# Nanobody design against a Salinibacterium thioredoxin family protein

The target was a thioredoxin family protein from an unclassified Salinibacterium.

Target sequence: MTEQPTPRVRFELFTSAFCGSCHSARIVLGHAASVIPGAVVEEHDVAFDADYAEQHDITSTPTVIVRDAEGKQVFRAEGAPSMEQVLGAAALAIHD

Starting nanobody, numbered sequentially along the chain: QVQLVESGGGLVRTGGSLRLSCAASGSGLRPLYMKWYRQAPGLQREWIATIFRRIPPLYASSVEGRFTGSRENEETVYLYLNNLEPEDTAVYYCEVFDARSQKNYWGQGTQVTVSS

Predicted starting complex, target first:
Amino acid sequence: MTEQPTPRVRFELFTSAFCGSCHSARIVLGHAASVIPGAVVEEHDVAFDADYAEQHDITSTPTVIVRDAEGKQVFRAEGAPSMEQVLGAAALAIHD
Amino acid sequence: QVQLVESGGGLVRTGGSLRLSCAASGSGLRPLYMKWYRQAPGLQREWIATIFRRIPPLYASSVEGRFTGSRENEETVYLYLNNLEPEDTAVYYCEVFDARSQKNYWGQGTQVTVSS
Repeated sequence: MTEQPTPRVRFELFTSAFCGSCHSARIVLGHAASVIPGAVVEEHDVAFDADYAEQHDITSTPTVIVRDAEGKQVFRAEGAPSMEQVLGAAALAIHD
Repeated sequence: QVQLVESGGGLVRTGGSLRLSCAASGSGLRPLYMKWYRQAPGLQREWIATIFRRIPPLYASSVEGRFTGSRENEETVYLYLNNLEPEDTAVYYCEVFDARSQKNYWGQGTQVTVSS
């Protein structure tokens, strides 16, 4: 198994330079990760990670993708998501 | 087409308790969260609680310790109202945010009336 079962929830944050809402998105995801055991935030600058951003059809920043422990996308939002959206998506990602 | 139905409201005396329920229905519905609000006559709608799957609910400070939210299943939540006071008299509303449609949906509300 080459999967990473340690993170229960992965928040992928796609950003760019001089992105007005990206700071707000970082704050919300950082707070969510601090209160959810096993959650991590992975930030991808679309200029530096252009191939990865294109692979996931990133057309605006910020874009947030929430994945479960198997890497399956359970939620995606363009723009800065609300705390409740982030927490609710994390709750969907948590398996029994 | 998503529908929400609140129920369980009614008339109770001060100190009494009620259980409100909210059932969401719709093909392919995936609730991220379900919320409770209330609106007393002449006042703004007030957030009460946000109920998630598998993580603890959030509560407004005005009801913390007296109201308890719980989830029965993916589409149905309860709000237990304990130690009710006349100031809790309001129409109680449920809201769902559906992950599939990424839209908010509201119910029609259920009236709670607390008598002295």

All structures and binding effects were predicted from computer models of the interface, and none was measured.

## Design 1

Mutating the nanobody's Arg54 to Phe caused a large decrease in predicted affinity. This CDR2 arginine had packed against the target's Ile94 and hydrogen-bonded to its backbone, in the C-terminal loop. The mutant could not be placed reliably, perhaps because a phenyl ring has no polar group to offer that loop. The starting design remained the baseline.

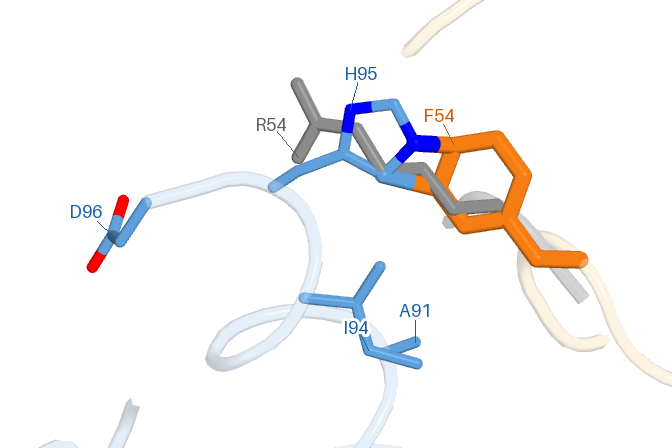
Arg54 to Phe near Ala91, Ile94, His95 and Asp96, with the old side chain gray, the new one orange and target residues blue. Only one of the repeated predictions is pictured each time, with dashes for its possible hydrogen bonds; the discussion ignores those that don't recur across predictions.

## Design 2

Tyr33 to Arg, in CDR1, scored far below the baseline and was dropped. The tyrosine had lain against Glu84 and Gln85 on a target helix. Arginine might seem a natural partner for glutamate, but no convincing pose emerged. The nanobody's Lys35 already formed a salt bridge with Glu84, so a ring was probably more useful here than another charge.

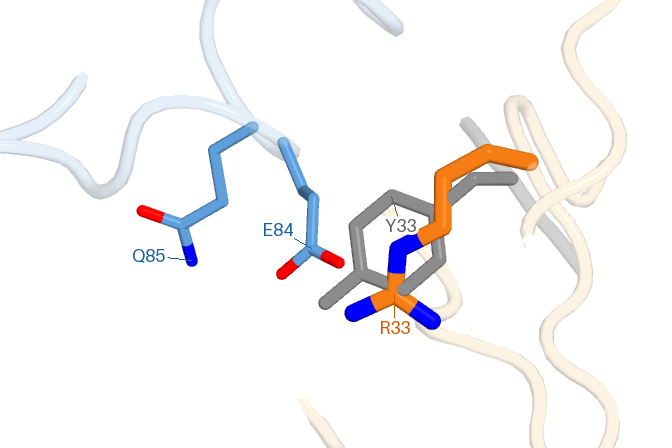
Tyr33 to Arg beside target Glu84 and Gln85, with the variant laid onto the earlier pose.

## Design 3

Arg54 to Tyr with Gln102 to Met was predicted to diminish binding severely. Arg54 had hydrogen-bonded to the target backbone at Ile94, and Gln102, in CDR3, had done so at Arg76 on a strand. Tyrosine is shorter and stiffer than arginine, and methionine lacks glutamine's amide. Either could have contributed to the uncertain pose, and neither was kept.

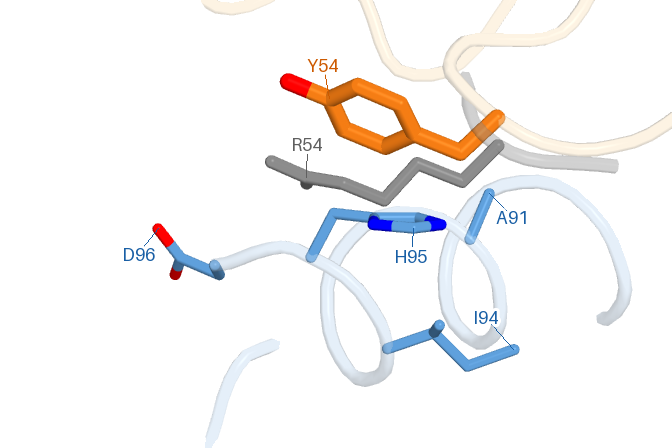
Arg54 to Tyr near target Ala91, Ile94, His95 and Asp96.

## Design 4

With Phe97 to Gln, in CDR3, predicted affinity increased substantially. Phenylalanine had simply rested on the target's Gln85, whereas glutamine kept that packing and added a hydrogen bond. Pairing one amide with another probably suited this polar spot better. Elsewhere, the nanobody's Gln102 gained packing on target Phe75, while its Leu32 lost contact with target Leu92. This became the baseline.

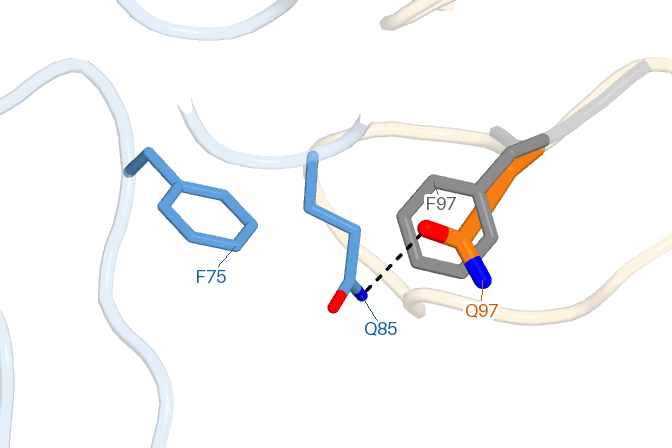
Phe97 to Gln with target Phe75 and Gln85.

## Design 5

Ala99 to Pro was predicted to be very damaging. The alanine had only grazed the target's Phe75 and Leu92, and proline actually packed against Leu92, so the contacts do not explain the loss. Proline restricts the backbone and removes its amide hydrogen, which may have strained CDR3. Alanine stayed.

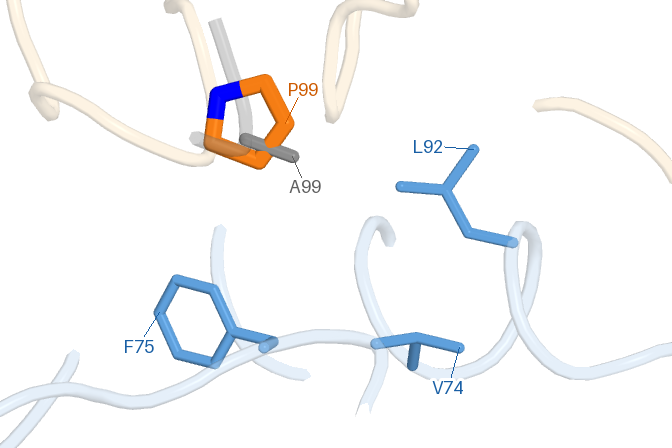
Ala99 to Pro near target Val74, Phe75 and Leu92.

## Design 6

Combining Tyr33 to Gln with Gln97 to Ser gave a design that scored far below the baseline. Both original residues had touched the target's Gln85, Tyr33 through packing and Gln97 through a hydrogen bond as well. Losing the ring while shortening the polar side chain plausibly undermined that patch. No dependable pose was found, and the pair was discarded.

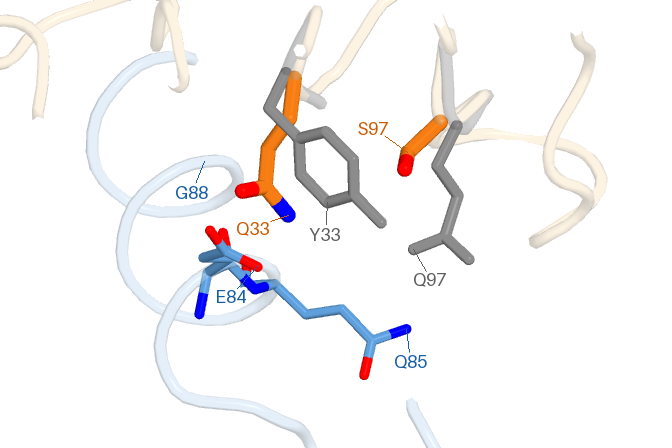
Tyr33 to Gln and Gln97 to Ser laid onto the earlier pose, near target Glu84, Gln85 and Gly88.

## Design 7

Tyr33 to Lys and Leu58 to Asp together lowered predicted affinity sharply and were not retained. Lysine, like arginine, replaced the ring over target Glu84 and Gln85 with a flexible cation. Leu58, in CDR2, had only brushed Glu84 and Leu87, but aspartate there might be repelled by the glutamate. The pose was unresolved, and the two effects cannot be separated.

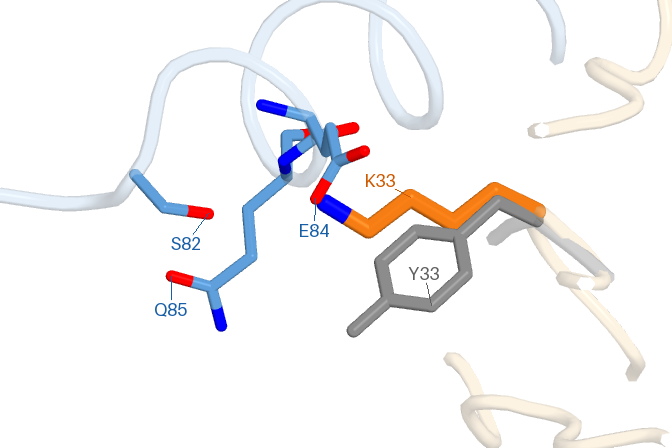
Tyr33 to Lys laid onto the earlier pose, near target Ser82, Glu84 and Gln85.

## Design 8

Pro31 to Val with Ser101 to Thr was predicted to be advantageous. Valine in CDR1 made the same marginal contact with target Leu92 as proline had, and neither serine nor threonine in CDR3 touched the target consistently. The contacts therefore offer no explanation, although altered loop preferences might. Both mutations entered the baseline.

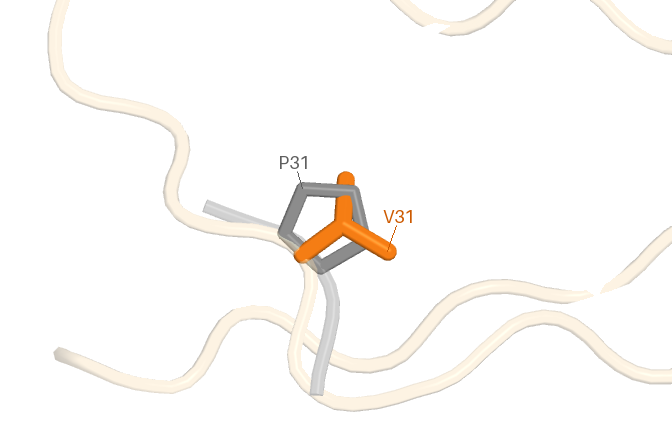
Pro31 to Val, with no target residue close enough to be drawn.

## Design 9

Arg30 to Asn left predicted affinity essentially unchanged. The CDR1 arginine had been at the fringe of the target's Val74 and Leu92, and asparagine packed on Leu92. That closer contact at the rim brought no evident benefit, so the baseline kept arginine.

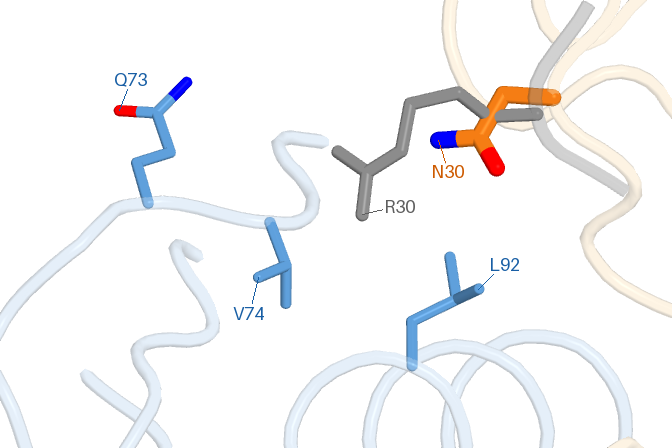
Arg30 to Asn near target Gln73, Val74 and Leu92.

## Design 10

Val31 to Met, Leu32 to His, Ile55 to Phe and Leu58 to Ser were together predicted to be highly damaging. Val31 and Leu58 had been peripheral. Leu32, however, had nestled against the target's Phe75, Gln85, Gly88 and Ala89, and Ile55 by now lay against its Ile36, Ala90, Ala91 and Ile94. Rigid rings may have fitted these largely nonpolar surfaces poorly, but without a trustworthy pose that is conjecture. None was carried forward.

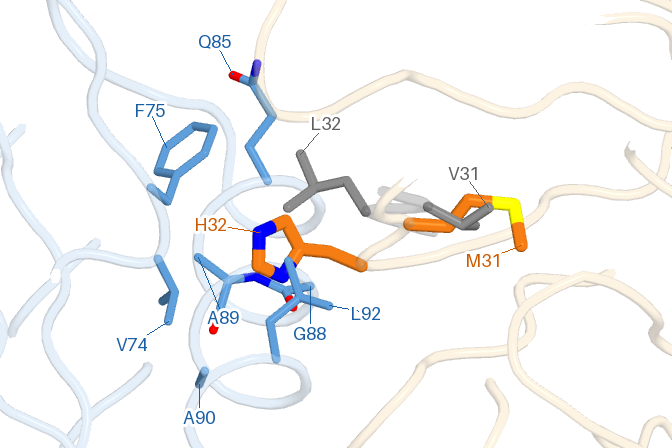
Leu32 to His and Val31 to Met laid onto the earlier pose, near target Val74, Phe75, Gln85, Gly88, Ala89 and Leu92.

## Design 11

Arg30 to Tyr, Leu32 to Tyr, Ile55 to Val and Leu58 to Phe produced a steep fall in predicted affinity, and the baseline stood. Tyrosine may have crowded the space Leu32 occupied between target Phe75 and the helix, while valine offered less surface to the patch around Ala91. The other two mutations put rings at lightly contacting positions. The model gave no clear pose to distinguish these possibilities.

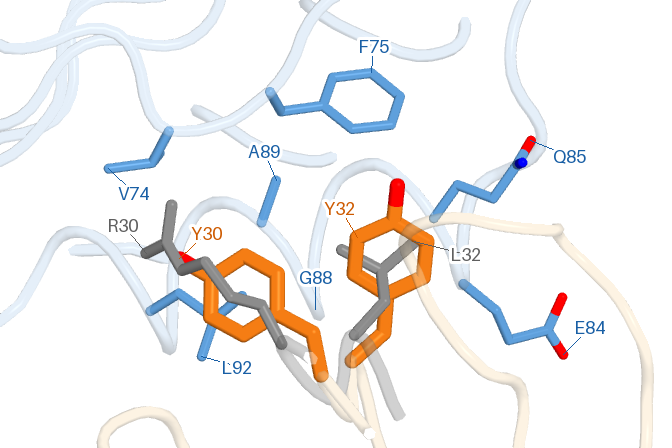
Leu32 to Tyr and Arg30 to Tyr near target Val74, Phe75, Gln85, Gly88, Ala89 and Leu92.

## Design 12

Phe52 to Thr, in CDR2, was predicted to diminish binding greatly. The ring had covered Glu84, Leu87 and Gly88 on the target helix, where glycine leaves room for a broad side chain. Threonine reached only Gly88. The nanobody's Thr50 also lost its hydrogen bond to Glu84, and its Ile55 lost packing on Ala90 and Ile94. The phenylalanine apparently helped seat its neighbors, and it was retained.

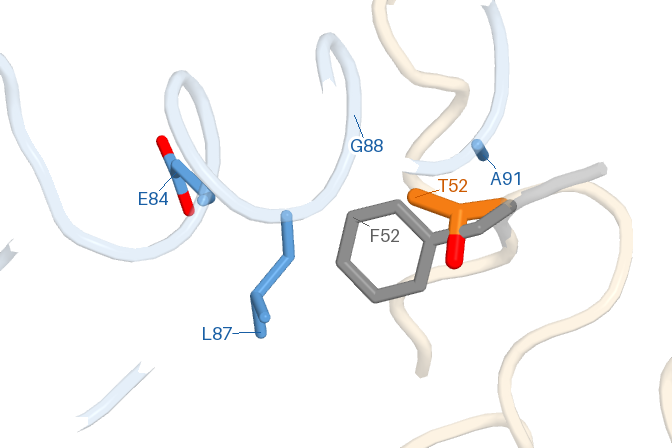
Phe52 to Thr with target Glu84, Leu87, Gly88 and Ala91.

## Design 13

The combination of Leu32 to Glu, Tyr33 to Lys, Arg53 to Phe and Gln102 to Glu scored far below the baseline and was set aside. It introduced charges where Leu32 and Tyr33 had packed on the helix, and where Gln102 had met target Phe75 and the Arg76 backbone. Arg53 had scarcely reached target Ala91. The cost of stripping water from the new charges may explain why no stable placement was found.

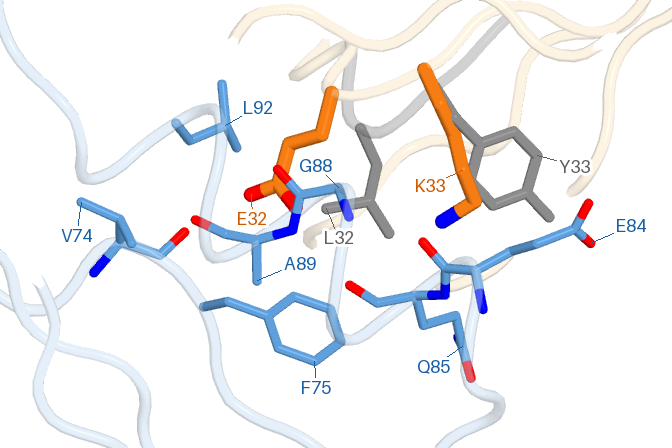
Leu32 to Glu and Tyr33 to Lys laid onto the earlier pose, near target Phe75, Glu84, Gln85, Gly88, Ala89 and Leu92.

## Design 14

When Phe52 to Thr was paired with Arg54 to Asn, predicted affinity decreased markedly. Asparagine preserved the packing and backbone hydrogen bond at target Ile94 and added a hydrogen bond to Asp96. Threonine again touched only Gly88, while the nanobody's Thr50 lost its bond to Glu84 and its Ile55 left Ile94. Since Phe52 to Thr had been very costly alone, it probably accounted for the loss. Neither mutation was kept.

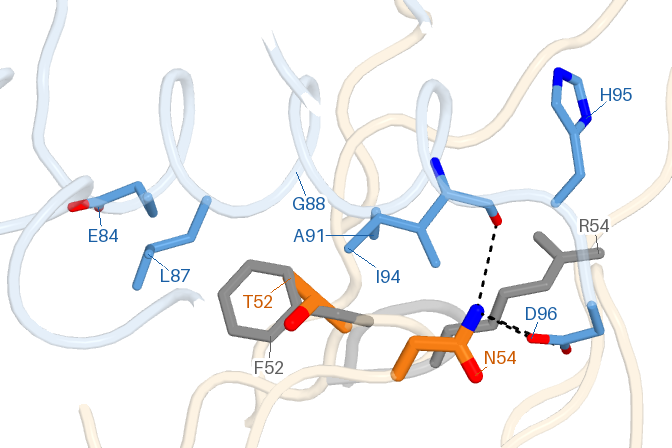
Arg54 to Asn and Phe52 to Thr with target Glu84, Leu87, Gly88, Ala91, Ile94, His95 and Asp96.

## Design 15

Ile55 to Leu was predicted to be tolerated, scoring about level with the baseline. Leucine kept the target's Ile36 and Ala91 and exchanged Ala90 and Ile94 for Leu87. This hydrophobic patch seemed to accept either isomer, and the baseline stayed as it was.

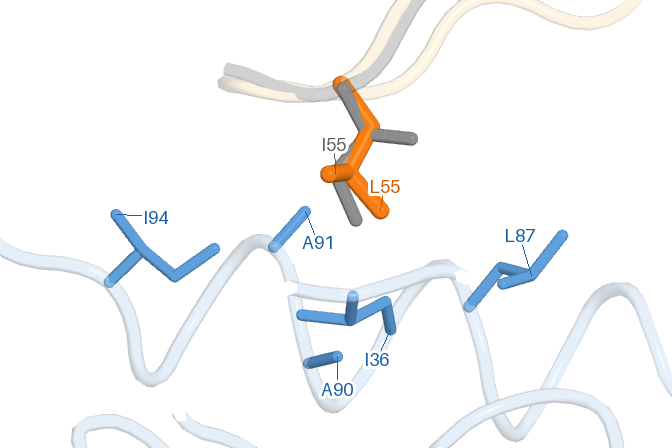
Ile55 to Leu among target Ile36, Leu87, Ala90, Ala91 and Ile94.

## Design 16

Leu32 to Tyr, Tyr33 to Trp, Gln97 to Ile and Gln102 to Leu jointly caused a large drop in predicted affinity. The first two enlarged side chains already packed against the target helix. The others removed the amides from positions that had hydrogen-bonded to target Gln85 and the Arg76 backbone. Crowding and lost polar pairing could both have mattered, but the pose was too uncertain to tell. The set was rejected.

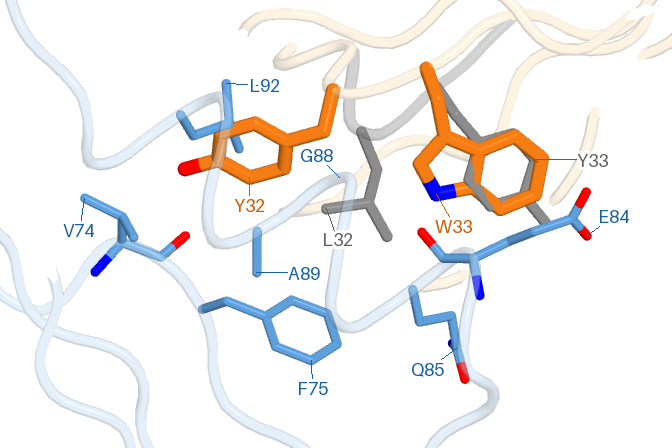
Leu32 to Tyr and Tyr33 to Trp laid onto the earlier pose, near target Phe75, Glu84, Gln85, Gly88, Ala89 and Leu92.

## Design 17

Tyr33 to Phe, Ile55 to Leu, Arg100 to Asn and Lys103 to Glu were together predicted to boost binding, and all were kept. Phenylalanine maintained the packing on target Glu84 and Gln85, suggesting that the hydroxyl was dispensable. Leucine settled on target Leu87 and Ala91, giving up Ile36, Ala90 and Ile94. The nanobody's Arg30 gained a hydrogen bond to the target's Val74 backbone.

Positions 100 and 103 in CDR3 made no consistent contact before or after, though making the nanobody less positive could have had an indirect effect. Leu55 had been neutral alone, and no single mutation can be credited with the gain.

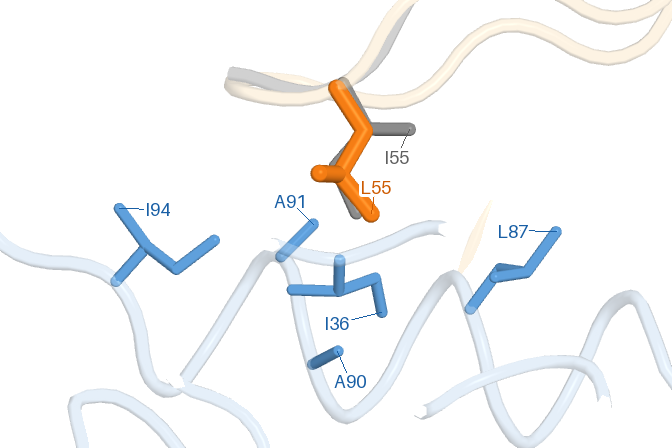
Ile55 to Leu with target Ile36, Leu87, Ala90, Ala91 and Ile94.

## The final design

Design 17 was the best overall, with a confidently modelled interface and predicted affinity far above the start. It carried Pro31 to Val, Tyr33 to Phe, Ile55 to Leu, Phe97 to Gln, Arg100 to Asn, Ser101 to Thr and Lys103 to Glu.

Final sequence: QVQLVESGGGLVRTGGSLRLSCAASGSGLRVLFMKWYRQAPGLQREWIATIFRRLPPLYASSVEGRFTGSRENEETVYLYLNNLEPEDTAVYYCEVQDANTQENYWGQGTQVTVSS

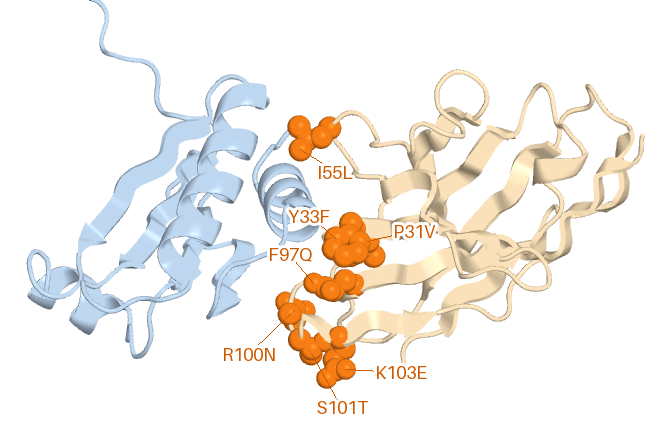
The final complex, with the target pale blue, the nanobody pale orange and side chains that differ from the start as orange spheres.

## What the target wants

The predictions favored close, mostly nonpolar packing along the target helix from Glu84 to Ala91. On the nanobody, that meant Phe52 over Leu87 and Gly88, Leu32 between the helix and Phe75, Phe or Tyr at 33 over Glu84 and Gln85, and Leu or Ile at 55 near Ala91.

Polar partners surrounded that core. Gln97, bonded to target Gln85, gave the clearest single gain. Lys35 formed a salt bridge with Glu84, with Thr50 packed alongside. Gln102 and Arg30 bonded to the target backbone at Arg76 and Val74, while Arg54 bonded to the Ile94 backbone and, in the final model, formed a salt bridge with Asp96.

The predictions argued against Thr at nanobody position 52, Arg at 33, an aromatic ring at 54 and Pro at 99. Charged or bulkier residues at 32, Lys, Gln or Trp at 33, and replacements for Gln97 or Gln102 also fared badly, but only in combinations, so those cautions are less certain.